Designing a minibinder for ferredoxin III

A tryptophan on a strand is the most distinctive residue of this site on ferredoxin III from Pseudomonadota. Around it lie greasy side chains, cysteine-bearing loops and helices carrying positive charges.

Target sequence: MADFTITLPSGRAWTPKFAESINEEKCIGCGRCFKVCGRDVLQLVGLNDEGERIAVGDDEDDDEYEKKVMTIANPENCVGCEACMKICPKKCYTHSAAQAA

Starting 86-residue binder: SKKRENLLLAGYIFKIVLENLDDDGNVDFDELQSSLEENGLSSIASSFIEKLKDVAEKYDDDEDKKEHIIAAAHKVAAEIIEESEQ

Predicted structure:
Amino acid sequence: MADFTITLPSGRAWTPKFAESINEEKCIGCGRCFKVCGRDVLQLVGLNDEGERIAVGDDEDDDEYEKKVMTIANPENCVGCEACMKICPKKCYTHSAAQAA
Amino acid sequence: SKKRENLLLAGYIFKIVLENLDDDGNVDFDELQSSLEENGLSSIASSFIEKLKDVAEKYDDDEDKKEHIIAAAHKVAAEIIEESEQ
């Protein structure tokens, strides 16, 4: 099994580390990672007291969800910059290399 | 694809910025210049750094300066790589 790499202009190989998972227990739903990731990778969702995911909307009924958490909706859009981890106040992200075909 | 490779290169440039950015949003631009040159990116280094200095000056007193630098670096890197595609 070989990791996906690219050749940089210097001639060196770089192995990008892509966002793999977010620790929902640590996440506080602040949205900072969403602001810095301009590539449509992440989506904020609500969790109710039963652990079910619900849409975050403009409705203000507090019994629809207990907390908000960030999720990885479109992992294929990630470019491996790791900005989301850098800005995350709770260090919720795990990054990993993709597999070469 | 060439588009994906360009986007990944922009991501790498962004990682270099993150390595030279402290928690207060301050960037060591001399070190950033050297790092870009060491990575084969001399052709875009001066232009990229000029744009980041403008952002840093604009948000110098802003409590969210770090977030602004990070967002600007991501956008600027993508733009410069696209321009160099010719």

Every structure and outcome here comes from a model's prediction, not an experiment. Swaps are always in the binder, and each trial is compared with the parent, the best design so far.

1. How does the L9F, N39E, E67V variant rank against the parent? Prediction: about level, so the parent stays. In helix 4, V67 gives up a salt bridge to target R32 but packs against R32 and K35. E39 gains a salt bridge to target R12, and F9 reaches target L8. These trades may cancel.

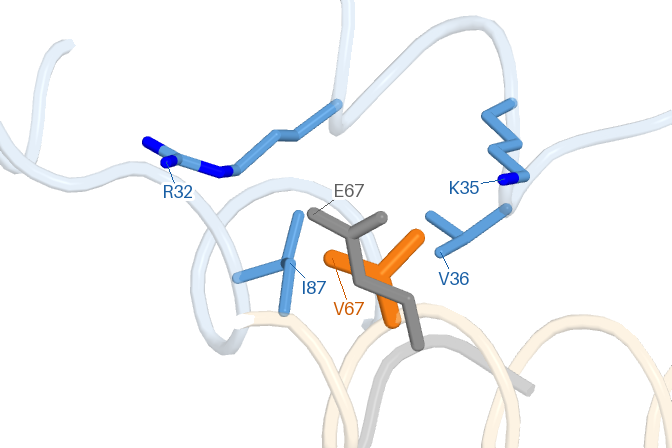
E67V beside target R32, K35, V36 and I87, with the old side chain gray, the new one orange and target residues blue. Dashes in these pictures mark polar contacts in a single prediction; the description keeps to bonds found in a majority of the models.

2. Is the variant with L18V, L21I, I70L and A72D the better binder? Prediction: yes, by far, and all four swaps carry forward. Loop residue I21 gains a backbone hydrogen bond to target K86, while binder H68 and A71 engage target K35. V18 and L70 keep their predecessors' partners, and D72 has no steady contact. The binder may sit better against the target's helices, but no swap can be credited alone.

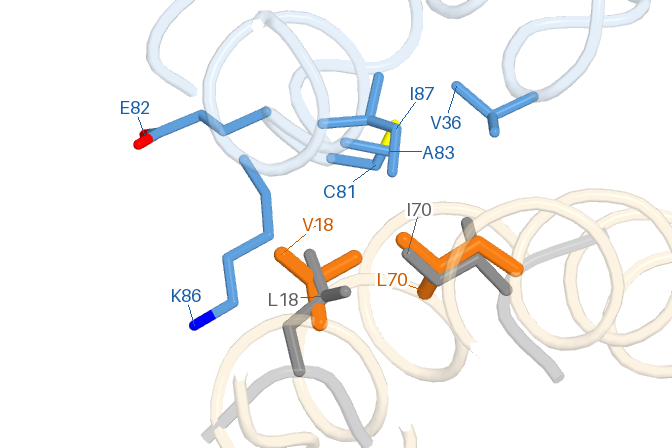
L18V and I70L near target V36, A83, K86 and I87.

3. Does binding drop with L9R, F14L and E67V? Prediction: no, it holds steady, and the parent is kept. The smaller L14 retains target C81 but loses A83. V67 again forfeits the salt bridge and adds packing on target V36, while R9 still lies against target P9.

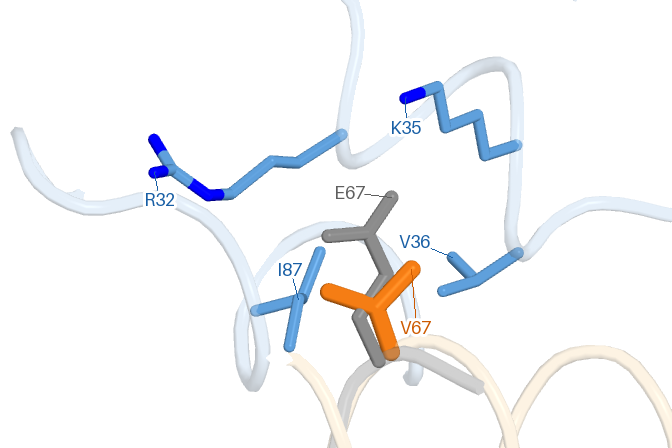
E67V among target R32, K35, V36 and I87.

4. What is the outcome of H74Q? Prediction: improved binding, making this the parent. In helix 4, the histidine hydrogen-bonds to target R39 and the backbone of V36 and C37. Glutamine keeps only the C37 bond, so the contacts do not explain the gain. A flexible amide may simply fit this backbone more comfortably than a ring.

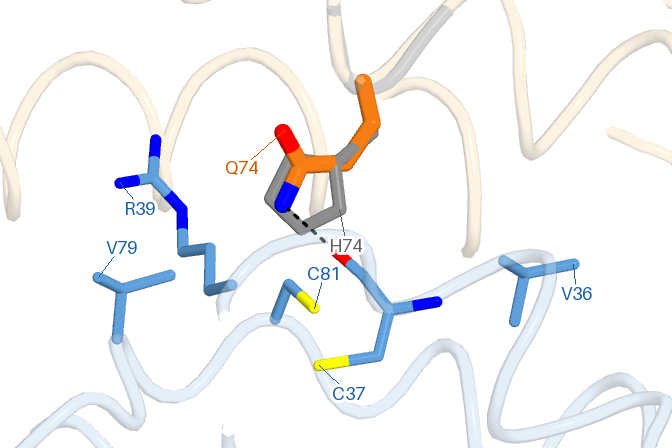
H74Q beside target V36, C37 and R39.

5. Is binding worse or better with L8F, L9R, E67D and A71V? Prediction: neither, so none is kept. In helix 1, binder L8 fills a hydrophobic patch of target F4, I6, F18 and V79, and phenylalanine extends to W14 and P16. R9 leaves target P9, D67 pairs with target R32 instead of K35, and V71 adds target V36.

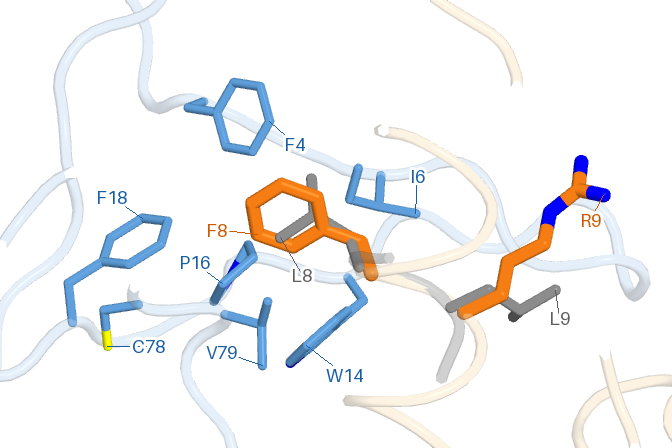
L8F and L9R near target F4, I6, W14, P16, F18 and V79.

6. Where does the V18I, H68G, A78S variant rank? Prediction: below the parent, which stays. G68 cannot keep histidine's hydrogen bond to target K35, and binder positions 18, 21 and 66 lose backbone-mediated bonds with target K86. New contacts, I18 with target C81 and S78 with target R39, apparently fail to compensate.

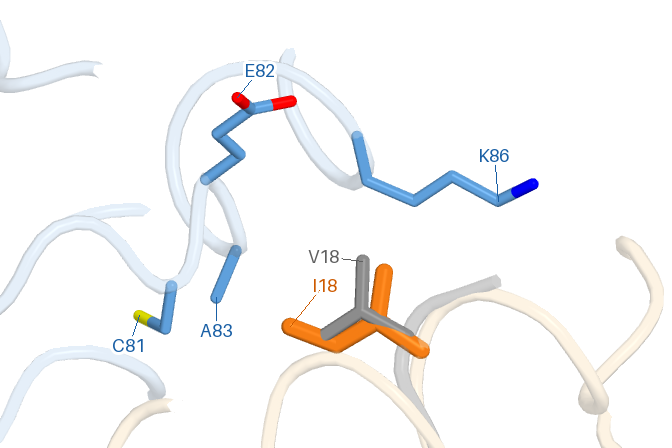
V18I beside target C81, A83 and K86.

7. Do A10L, Y12E, E38I and E67M make a better binder? Prediction: no, a far worse one, and they are dropped. E12 puts a charge against target L8 and W14, probably a poor substitute for a ring. M67 loses the salt bridge to target K35, and binder N39 releases target L8 and S10. Positions 10 and 38 remain peripheral.

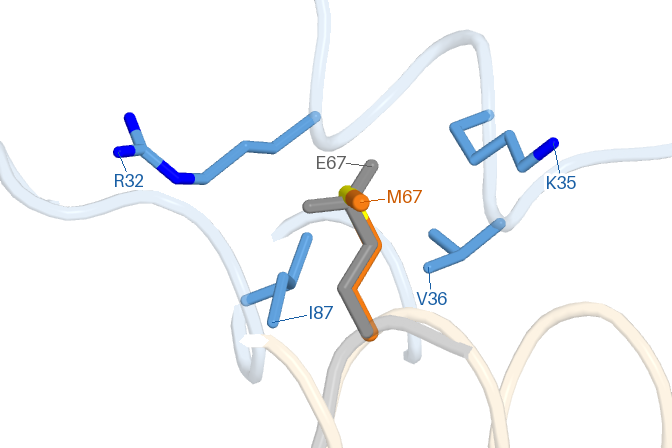
E67M facing target R32, K35, V36 and I87.

8. Does binding drop with Y12M? Prediction: yes, so tyrosine stays. Both side chains reach from helix 1 to target L8 and W14. With the partners unchanged, shape is the likely difference: a flat, rigid ring may cover them better than a flexible chain.

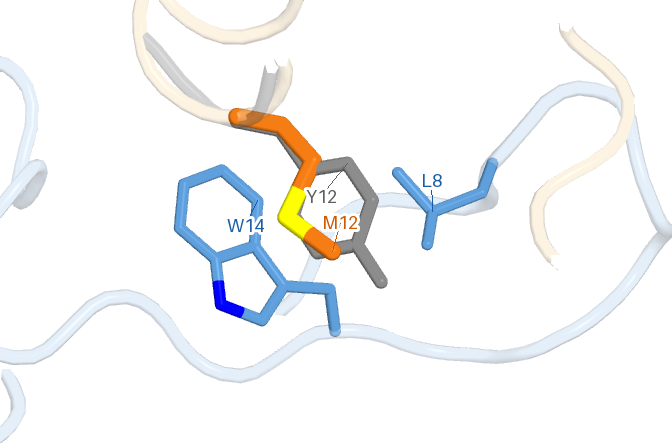
Y12M against target L8 and W14.

9. How does N39L affect binding? Prediction: it is greatly impaired, and the swap is discarded. This helix 2 position keeps its backbone hydrogen bond to target S10 but stops packing on target L8. Farther away, binder I21 and K66 lose their bonds to target K86. A polar side chain may help seat the binder, which would also fit the earlier tolerance of E39.

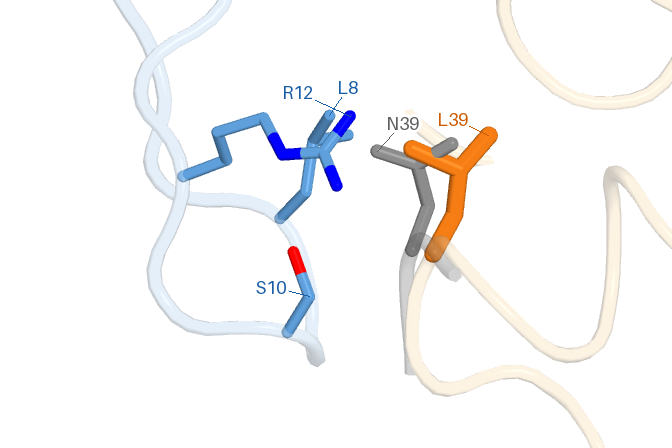
N39L near target L8, S10 and R12.

10. Is binding worse or better with L8I, Y12N, V18I and I21R? Prediction: much worse, leaving the parent in place. N12 loses target L8, while I18 and R21 lack the backbone bonds to target K86. Those losses seem to outweigh I8's wider reach and new bonds from binder R4 to the backbone of target E76 and C78.

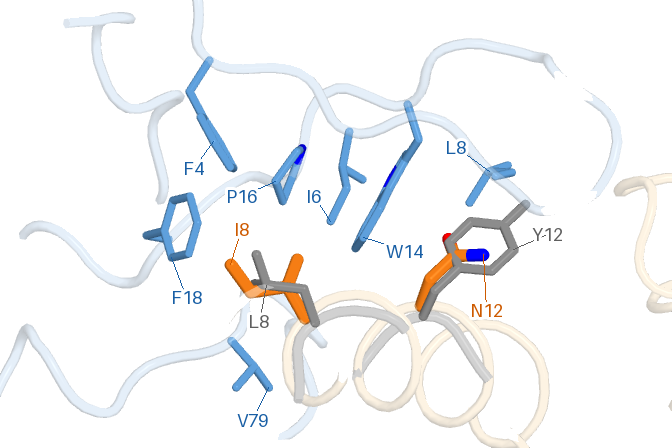
L8I and Y12N near target F4, I6, L8, W14 and F18.

11. How does the L8Y, L9R, E67S variant rank? Prediction: far below the parent, so it is set aside. Y8 touches the same residues as F8 did, but brings a hydroxyl into greasy surroundings, a possible cost. S67 loses target R32 and K35, R9 has no steady partner, and binder N39 parts from target S10.

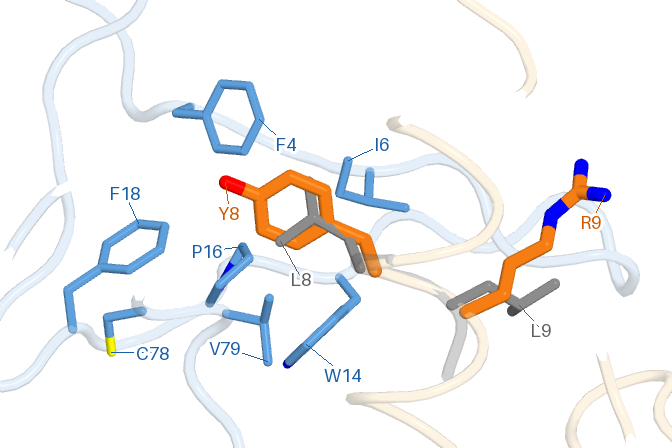
L8Y and L9R near target F4, I6, W14, F18 and V79.

12. Is the Y12F, I21A, E67R variant the better binder? Prediction: no, it is far worse and is not kept. R67 replaces a salt bridge with a positive charge near target K35, which probably repels it. A21 loses the bond to target K86, whereas F12 keeps tyrosine's partners.

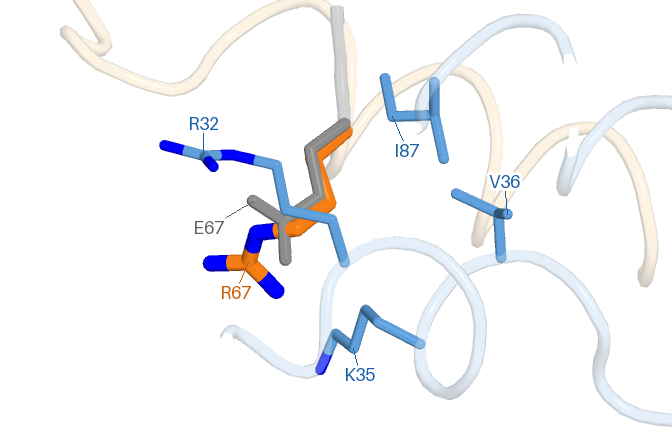
E67R beside target R32, K35, V36 and I87.

13. Does binding drop with E38R? Prediction: no, it holds steady, and the parent remains. Either side chain on helix 2 only grazes target S10 and R12, which probably explains why reversing the charge matters so little.

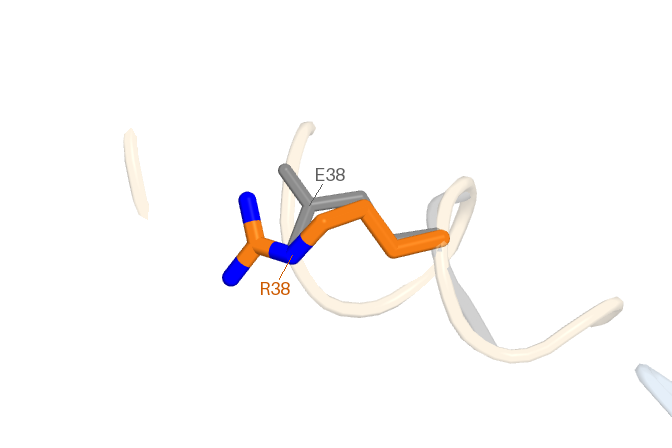
E38R, with no target residue close enough to be drawn.

14. What comes of L8A, L9F, V18W and K66R? Prediction: severely impaired binding, so none carries forward. A8 no longer reaches target F18 or V79, presumably leaving the patch underfilled. F9 adds target L8 and W18 adds target I87, but positions 18, 21 and 66 all lose their hydrogen bonds with target K86.

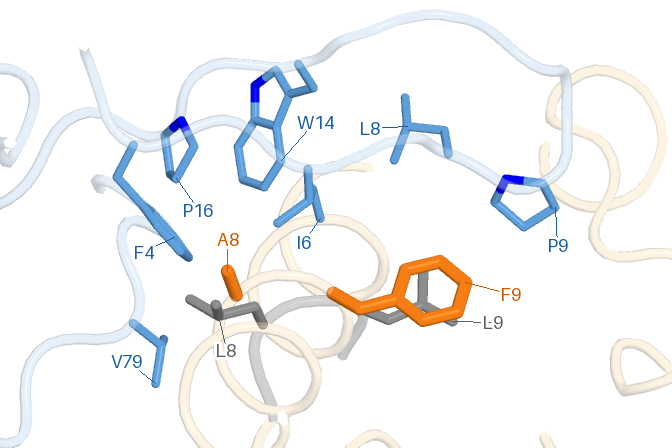
L8A and L9F near target F4, I6, L8, P9 and V79.

15. Is binding worse or better with L7I, L8Q, A10G and Q74L? Prediction: far worse, and the parent stands. Q8 brings a polar amide to the hydrophobic patch and loses target F18 and V79. L74 cannot make glutamine's side-chain bond to the backbone of target C37. Either could be costly, while positions 7 and 10 have little contact to lose.

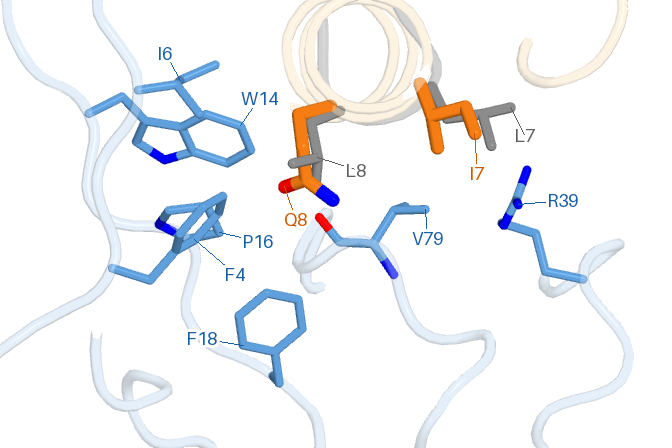
L8Q and L7I near target F4, I6, F18, R39 and V79.

16. Where does the F14L, E67D, A78T variant rank? Prediction: level with the parent, which is retained. L14 again keeps target C81 without A83, and T78 has no steady contact. D67 shifts the salt bridge from target K35 to R32, suggesting that either partner will serve.

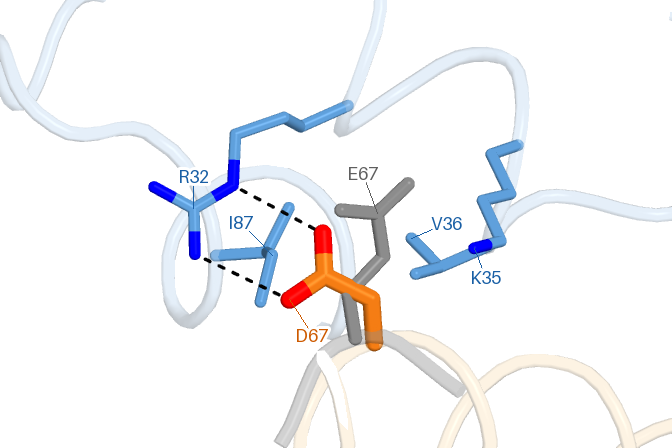
D67 replacing E67 near target R32, K35 and I87.

17. Do K3P, L7A and Y12F make a better binder? Prediction: yes, and all three carry forward. F12 keeps a ring on target L8 and W14, P3 has no steady contact, and A7 only skims the target. Binder R4 gains bonds to the backbone of target E76 and C78, perhaps because the start of helix 1 settles differently. No swap is isolated, but the result suggests that I21A or E67R, rather than Y12F, drove the loss in trial 12.

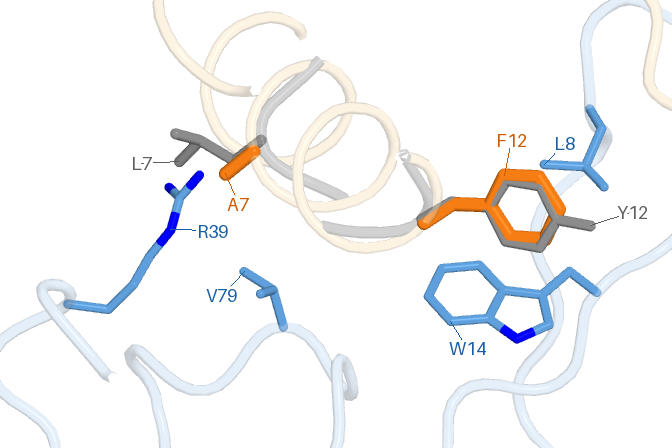
Y12F and L7A near target L8, W14, R39 and V79.

The best design overall comes from trial 17 and is predicted to bind far better than the start, with a confidently modelled interface. It carries K3P, L7A, Y12F, L18V, L21I, I70L, A72D and H74Q.

Final sequence: SKPRENALLAGFIFKIVVENIDDDGNVDFDELQSSLEENGLSSIASSFIEKLKDVAEKYDDDEDKKEHILADAQKVAAEIIEESEQ

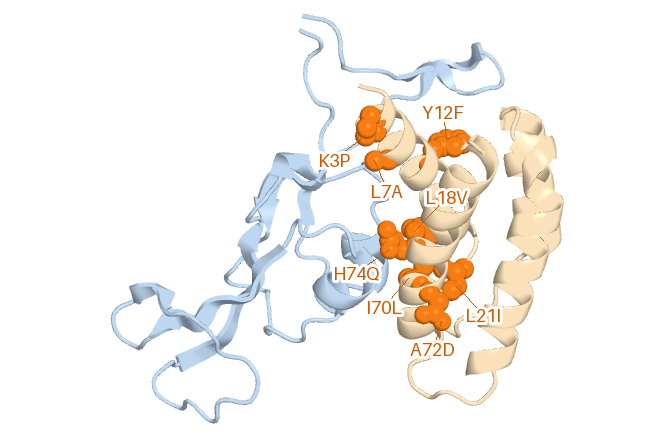
The whole final complex, with the target pale blue, the binder pale orange and side chains that differ from the start as orange spheres.

What does this target want from a binder? On helix 1, the predictions favor leucine at position 8, or possibly phenylalanine, for the patch around target F4 and F18, and an aromatic ring at 12 against target L8 and W14. They favor V18, I21 and K66 around target K86, and asparagine at 39 beside target S10. On helix 4, the favored set is H68 toward target K35, L70 on target V36 and Q74 by target C37. An acid at 67 suits target R32 and K35, though valine appears tolerated. Positions 9, 14 and 38 allow some variety.

The clearest swaps to avoid are Y12M and N39L, each predicted to weaken binding on its own. With less certainty, because they come in groups, the predictions disfavor small or polar residues at 8, a positive charge at 67, and changes that undo the hydrogen bonds with target K86.